The target was a Shewanella protein of the arsenate reductase family and its relatives, possibly a single domain of it. The binder was an antibody Fv, made of a heavy and a light variable domain.

Target sequence: MPQCEQNQCVPTAPRDRSIILTLFGIKNCDTVRKARKWIETHQLSVNFHDFREDGLAEKDLQHWCQIAGWETVFNKRSTSFRALSDADKANIDQAKAIQLMLTHPTLIKRPVLVVGEQVLVGFNEAEYKKAFSL

Starting design: VH: QVQLVQSGAEVKKPGASVKVSCKASGYTFTGSVYHWVRQAPGQGLEWMGRINPLYNTIKYAPRLQDRVTMTRDTSTSTVYMELSSLRSEDTAVYYCASINRYSAYWGQGTTVTVSS VL: DVVMTQSPLSLPVTLGQPASISCKSSQSLLKNDGLKGLNWFQQRPGQSPRRLIYQVFVRDPGVPDRFSGSGSGTDFTLKISRVEAEDVGVYYCLQILPNLSLFGQGTRLEIK

Computed backbone of the complex, before any changes:
């Protein structure tokens, strides 16, 4: 990004951030493997973020929950949820769900695909085609 | 405030081992990945390995994998790097770093001197 | 073996002028793992390193917007639009890969 000679023409946040394409999940999860295979088959360039290898940022969970809704992101039907204590299961709202997912990433419905301003939870081929304009 | 505080300087003889600690505070310990990076005098940064303390997922630099061991203690929010069979060329400042998508925090560094 | 090569290794710059630092990978990033992103670090004299850029072009909080990153594939660039005295130090790229991470050799930026 070239800078202007004037001091008021300084770049702000990266303007091309809209193309940060990231698929989040756990590498060996079946739905994640399906999504990665689909992406590869269509020759798309998408960063893969593995929770076990790369960690899990609270800001990412906040973003997904804000866009897609925490109940869409949070997997109440998982064995991981059923294994939670009664205290952990009680009165879950967005803030609590985020804290639970931070410590138990298997409570996150997987994969999570971030494409521009969209957040897609789970693998759905029709939704992926639409998100990539295919 | 996020801080990574490393153990103090060490002087070792060739053939010995050194274990450097890195204590995290002001941060969710298990939400990040911790890297160990060293810097010999006048030289660049050399990546040694990384650990995700939540899953105990560890990757070592191939050049060092036979001599380096990384561990963690979640109860004390501490990661460790142990380097064995020390040689004079292992003289360096050893850094821990907490690196994620939104921030990177570095410890103050630990000087390890290996001399006869 | 994959290596990250930085150029130049020494970069004298006049205050207020732009600077450009290149980092090149000996191999293209692995297709199946996607880009974990290339990071840029600054190490001022006597200090621990500080990250400037992650995922090729995203600035860390508090990093002045005169710093920008670009690139793809094997070729990556850090630019400083107008060099200031506080920018003196050594700059490193770091490529995070699935099984290892690789630093470039470093580029020493000096005011001249």
């Amino acid at each position: 990004m070239p800078q202007c000679e004037q001091n008021q023409c300084v770049p702000t946040a990266p303007r091309d951030r809209s193309i940060i394409l990231t698929l989040f999940g756990i590498k060996n999860c079946d739905t994640v493997r399906k999504a990665r295979k689909w992406i590869e088959t269509h020759q798309l360039s998408v960063n893969f973020h593995d929770f076990r290898e790369d960690g899990l940022a609270e800001k990412d969970l906040q973003h997904w929950c804000q866009i897609a809704g925490w109940e869409t992101v949070f997997n109440k039907r998982s064995t991981s949820f059923r294994a939670l204590s009664d205290a952990d299961k009680a009165n879950i709202d967005q803030a609590k769900a985020i804290q639970l997912m931070l410590t138990h990433p298997t409570l996150i419905k997987r994969p999570v695909l971030v494409v521009g301003e969209q957040v897609l939870v789970g693998f759905n081929e029709a939704e992926y085609k639409k998100a990539f304009s295919l | 405030q996020v801080q990574l505080v490393q153990s103090g300087a060490e002087v070792k003889k060739p053939g010995a081992s050194v274990k450097v600690s890195c204590k995290a505070s002001g941060y969710t310990f298990t939400g990040s990945v911790y890297h160990w990076v060293r810097q010999a005098p006048g030289q660049g940064l050399e990546w040694m390995g990384r650990i995700n303390p939540l899953y105990n997922t560890i990757k070592y630099a191939p050049r060092l994998q036979d001599r380096v061991t990384m561990t963690r203690d979640t109860s004390t929010s501490t990661v460790y790097m142990e380097l064995s069979s020390l040689r004079s060329e292992d003289t360096a400042v050893y850094y821990c770093a907490s690196i994620n998508r939104y921030s990177a925090y570095w410890g103050q560094g630990t000087t390890v001197t290996v001399s006869s | 073996d994959v290596v990250m090569t930085q150029s130049p290794l020494s970069l004298p710059v006049t205050l207020g002028q732009p600077a450009s630092i290149s980092c090149k990978s000996s191999q293209s990033l692995l297709k199946n793992d996607g880009l974990k992103g290339l990071n840029w670090f600054q190490q001022r004299p006597g200090q621990s390193p500080r990250r400037l850029i992650y995922q090729v072009f995203v600035r860390d909080p508090g990093v002045p917007d005169r710093f920008s990153g670009s690139g793809s594939g094997t070729d990556f660039t850090l630019k400083i639009s107008r060099v200031e005295a506080e920018d003196v130090g050594v700059y490193y790229c770091l490529q995070i890969l699935p099984n290892l991470s690789l630093f470039g050799q470093g580029t020493r930026l000096e005011i001249k």

The site covered the target's strand residues F24 and N47 to H49, the neighbouring stretch from F51 to D60, a helical patch around P105, and a segment near the N-terminus. Numbering runs sequentially along each chain and follows no antibody convention. Every structure, gain, loss and neutral effect described here was a computational estimate, not a measurement.

The first mutant combined heavy L54->N with light D33->S. The leucine had rested against target P105, and the aspartate had formed a salt bridge with target R36. The pair was predicted to be binding-neutral, and the starting design remained the parent sequence. The asparagine only grazed target T103, the serine found no lasting partner, and the binder shifted. Neither original contact seemed essential.

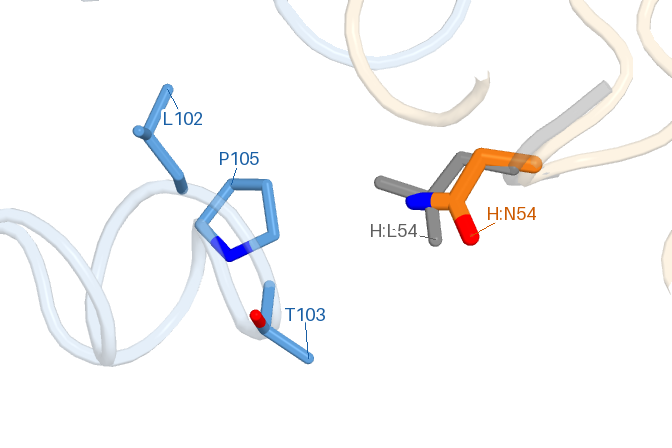
Heavy L54->N near target L102, T103 and P105, with the old side chain gray, the new one orange and target residues blue. In every panel, a dashed line is a polar contact in that particular model; a bond that most other predictions lack is treated as absent in the text.

Next came heavy R101->N and light D33->L. The arginine, in CDR-H3, had lain against target F24, H49 and D60, pairing its charge with D60; the aspartate had paired with target R36. The modelled hold on the target loosened, and the changes were dropped. The binder moved, the leucine made no stable contact, and the asparagine merely brushed the arginine's partners, probably because it lacked both reach and charge.

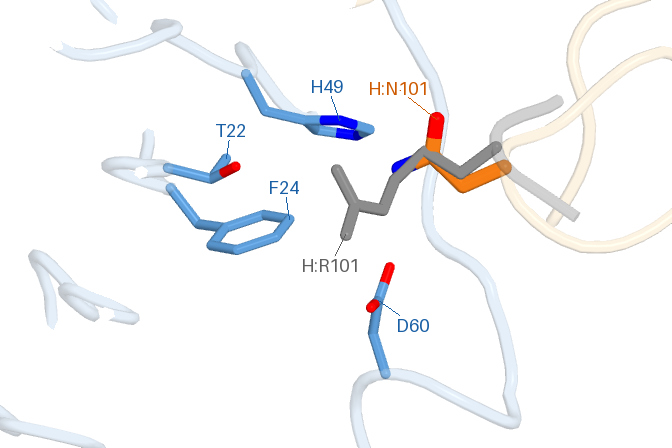
Heavy R101->N beside target F24, H49 and D60.

Consider heavy N52->H, which replaced a CDR-H2 asparagine hydrogen-bonded to the backbone of target F51 and R52. Predicted affinity fell sharply, and the parent sequence was kept. No reliable placement of the binder emerged, so the cause could only be guessed: a rigid ring may have fitted poorly so close to the target's backbone.

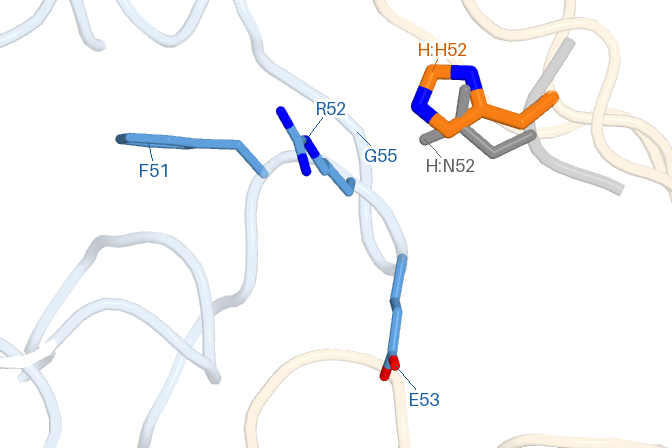
Heavy N52->H beside target F51, R52, E53 and G55.

Heavy R101->P was then paired with light L29->P. The arginine had engaged target F24, H49 and D60, while the leucine had no regular partner. This mutant was predicted to bind far worse and was discarded. It could not be positioned with confidence. Proline removed the arginine's charge, and it restricts the backbone, so either loop might also have been distorted.

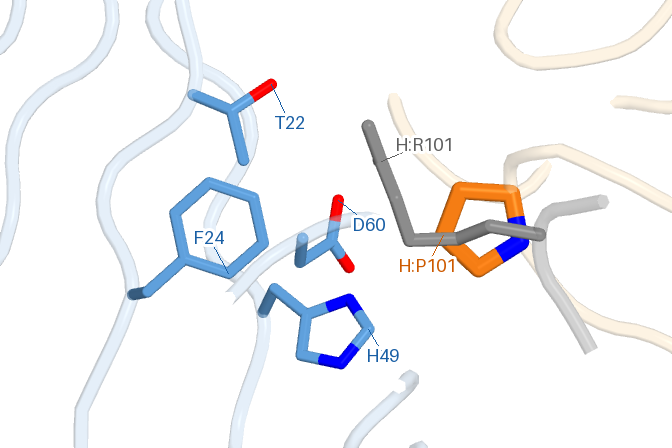
Heavy R101->P beside target F24, H49 and D60.

Light R59->D reversed the charge of a CDR-L2 residue that had no consistent contact with the target. It was a predicted gain for binding and became the parent sequence. The aspartate formed a salt bridge with target R15, and their backbones hydrogen-bonded. As the binder resettled, heavy Y102 met target R17, and heavy R101 gained a backbone hydrogen bond to R17 despite their like charges. An acid presumably suited this arginine-bearing segment better than another positive charge.

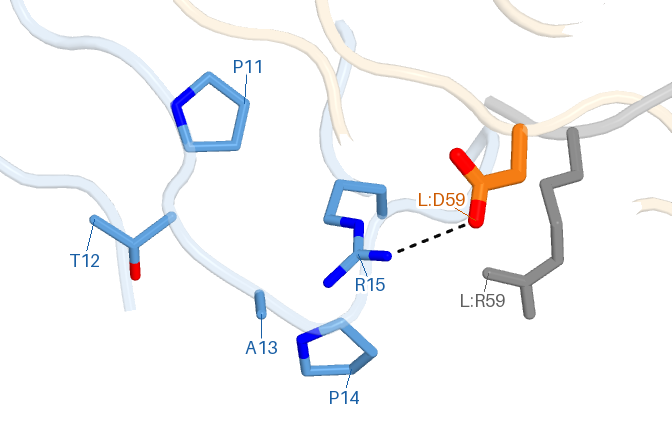
Light R59->D beside target P14 and R15.

The next mutant carried light D33->Q and light F57->L. The aspartate had bridged to target R36, and the phenylalanine had skimmed target R15 and I20. The computed grip weakened, so the pair was set aside. The leucine settled against I20, but the glutamine had no dependable contact. Hydrogen bonds from light Q55 to target N47 and from light D59 to the R15 backbone also vanished, which may explain the decline.

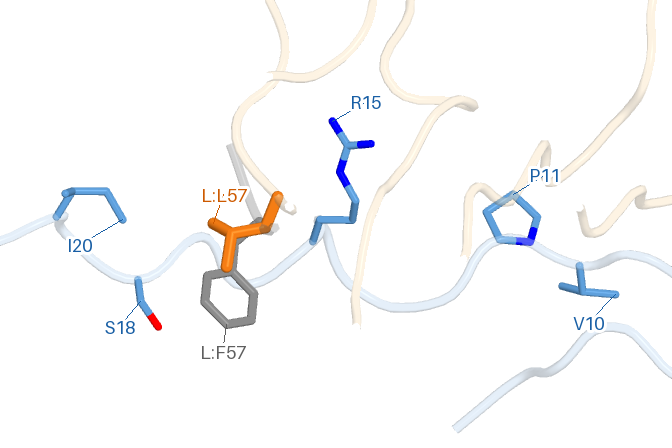
Light F57->L near target R15 and I20.

Take heavy G31->D with heavy R101->G. The glycine had shared a backbone hydrogen bond with target L56, and the arginine had contacted target R17, F24, H49 and D60. Expected affinity was greatly lowered, and the parent sequence stood. The model offered no trustworthy complex. Losing the arginine's side chain was a plausible cause, as was crowding from an aspartate where glycine had been.

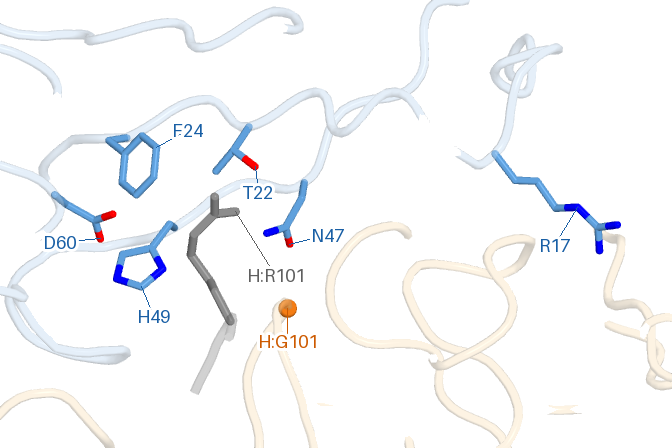
Heavy R101->G beside target R17, F24, H49 and D60.

Heavy T57->H was tried alongside light F57->L. The threonine had only just reached target R52, and the phenylalanine had lightly touched target R15 and I20. This mutant was predicted to bind better, and both changes entered the parent sequence. The histidine lay against target R52 and E53, and the leucine against target I19. The larger histidine may have filled a gap. Since light F57->L had now appeared in both a loss and a gain, its own effect stayed uncertain.

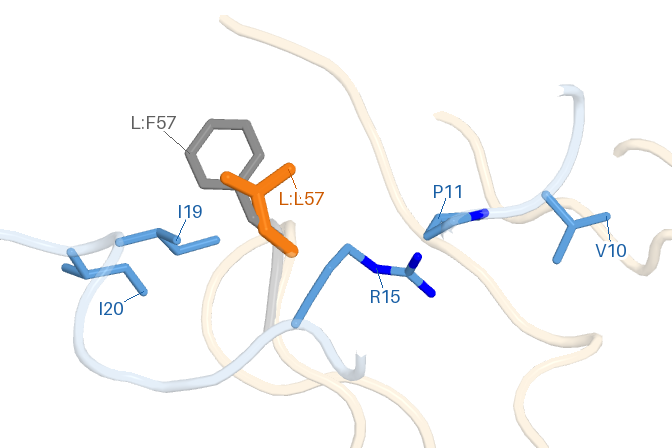
Light F57->L near target R15, I19 and I20.

Heavy H57->I and light K36->I followed. The histidine had contacted target R52 and E53, and the CDR-L1 lysine had formed a salt bridge with target D54. Together they were a large predicted loss for binding and were not kept. The heavy isoleucine touched only R52, the light one met target N47, and CDR-H3 lost its contacts with target R17. Hydrocarbon side chains were probably poor partners for the acidic E53 and D54.

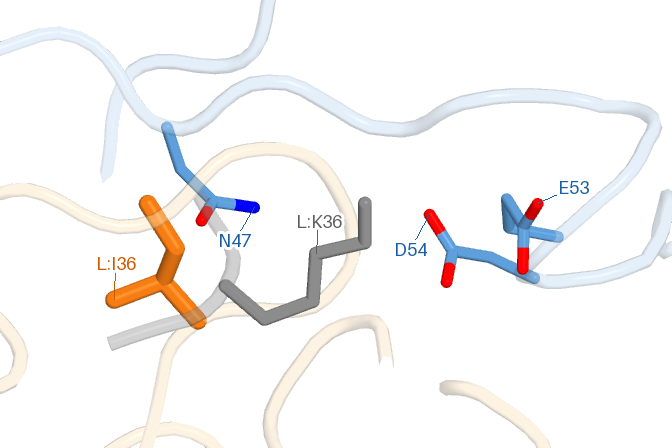
Light K36->I near target N47, E53 and D54.

Another mutant joined heavy Y102->T to light K36->P. The tyrosine had covered target R17, A57, K59 and D60 and hydrogen-bonded to D60; the lysine had paired with target D54. The predicted hold loosened greatly, leaving the parent sequence in place. The threonine scarcely reached A57, K59 and D60, and the proline had no lasting contact. The binder shifted, and heavy R101 lost its bond to R17 and its close fit against D60. Either the missing ring or the missing charge could have been responsible.

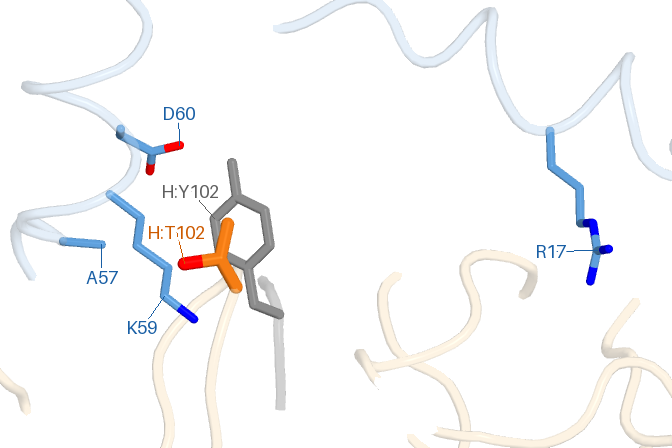
Heavy Y102->T beside target R17, A57, K59 and D60.

Consider heavy Y55->V, at a tyrosine that had leaned on target R52 and P105. Computed affinity was neither clearly raised nor lowered, and the tyrosine stayed. Valine kept the R52 contact but not the one with P105, again suggesting that touching this proline added little.

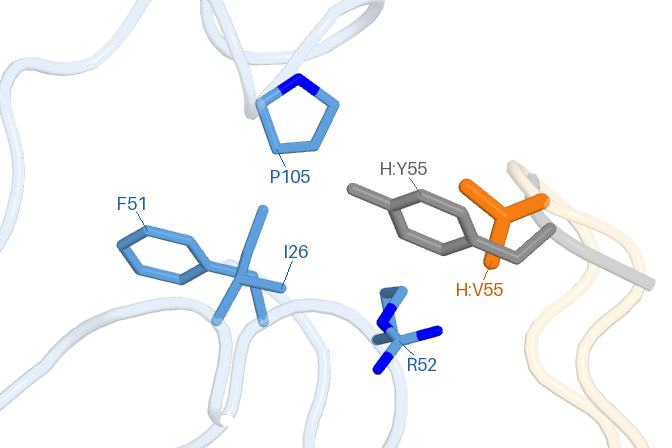
Heavy Y55->V near target R52 and P105.

Heavy N52->M came with light L35->R. The asparagine had bonded to the backbone of target F51 and R52, and the leucine had grazed target N47. This mutant was predicted to bind worse and was dropped. The methionine rested on target G55, while the arginine found no stable partner. The binder moved, breaking the hydrogen bonds from heavy R101 to target R17 and light Q55 to N47. Methionine's inability to replace the asparagine's polar bonding may have contributed.

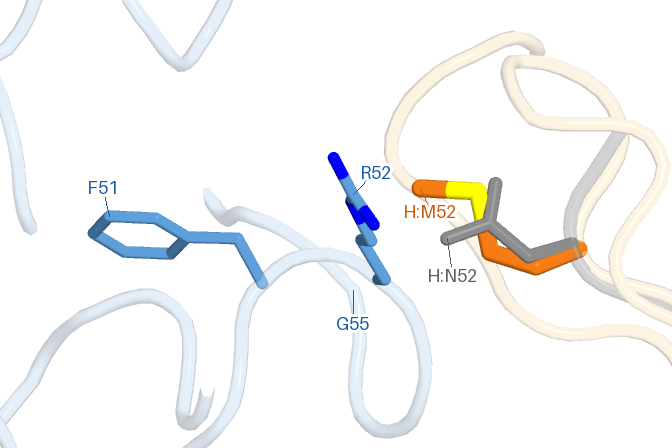
Heavy N52->M beside target F51, R52 and G55.

Heavy N52->Q was combined with heavy I99->E. The asparagine had held the backbone of target F51 and R52, whereas the isoleucine had no regular target contact. The pair was a predicted gain for binding and was adopted as the parent sequence. The glutamine lay against target E53 and G55. Heavy R50 gained a hydrogen bond to the E53 backbone and light K36 met target N47, though heavy H57 left R52. The asparagine's bonds were thus replaceable, perhaps best by another flexible amide. The glutamate made no lasting contact, so the contacts could not explain any share it had.

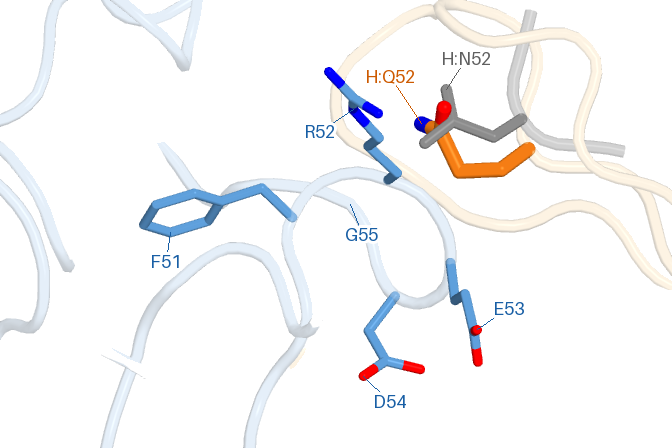
Heavy N52->Q beside target F51, R52, E53 and G55.

Heavy R101->K was tested with light D33->I. The arginine had spanned target R17, F24, H49 and D60, while the aspartate by now had no consistent partner. The modelled hold slackened greatly, and neither change was kept. The lysine preserved the salt bridge to D60 but lost R17, F24 and H49. The isoleucine touched target E40, and light F67 gained a backbone hydrogen bond to target R15, while light K36 and light V58 parted from target N47 and D16, respectively. Charge alone seemed insufficient; arginine's flat guanidinium group may have been needed against the aromatic rings.

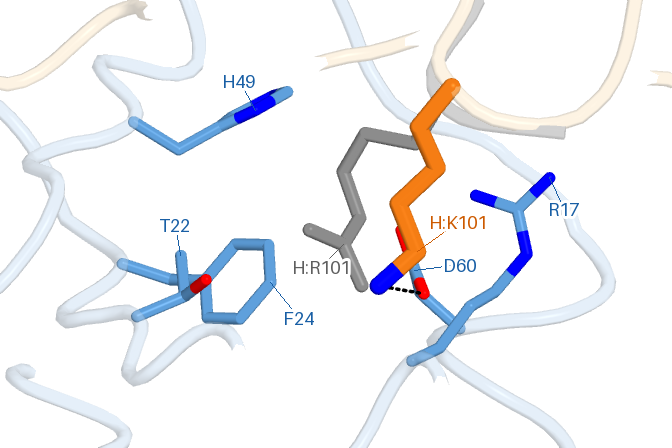
Heavy R101->K beside target R17, F24, H49 and D60.

The best design carried heavy N52->Q, T57->H and I99->E with light F57->L and R59->D. It was predicted to bind far better than the start, with a confidently modelled interface. In that model, light L57 lay against target R15 and light D59 against target P14, without the earlier salt bridge.

Final design: VH: QVQLVQSGAEVKKPGASVKVSCKASGYTFTGSVYHWVRQAPGQGLEWMGRIQPLYNHIKYAPRLQDRVTMTRDTSTSTVYMELSSLRSEDTAVYYCASENRYSAYWGQGTTVTVSS VL: DVVMTQSPLSLPVTLGQPASISCKSSQSLLKNDGLKGLNWFQQRPGQSPRRLIYQVLVDDPGVPDRFSGSGSGTDFTLKISRVEAEDVGVYYCLQILPNLSLFGQGTRLEIK

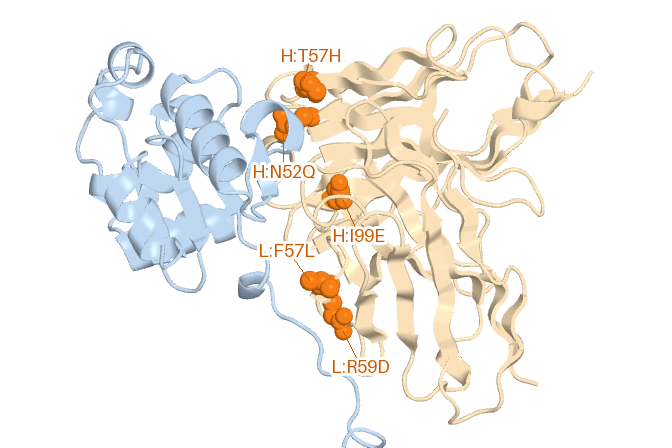
The whole final complex, with the target pale blue, the binder pale orange and side chains that differ from the start as orange spheres.

For this target, the predictions favored arginine at heavy 101 and tyrosine at heavy 102, facing the target's R17, F24, H49 and D60, and lysine at light 36, facing target D54. Every mutant replacing one of these fared worse, although each also carried a second change. Along the target's R52 to G55, the models favored an amide at heavy 52 and histidine at heavy 57, with heavy R50 and K59 engaging target E53. Near the target's P14 and R15, they preferred aspartate to arginine at light 59, the clearest single improvement. Heavy 54 and 55, by target P105, looked tolerant. The predictions argued against histidine at heavy 52, prolines in the binding loops tested, and trading the long, charged or aromatic side chains at the centre of the interface for short or aliphatic ones.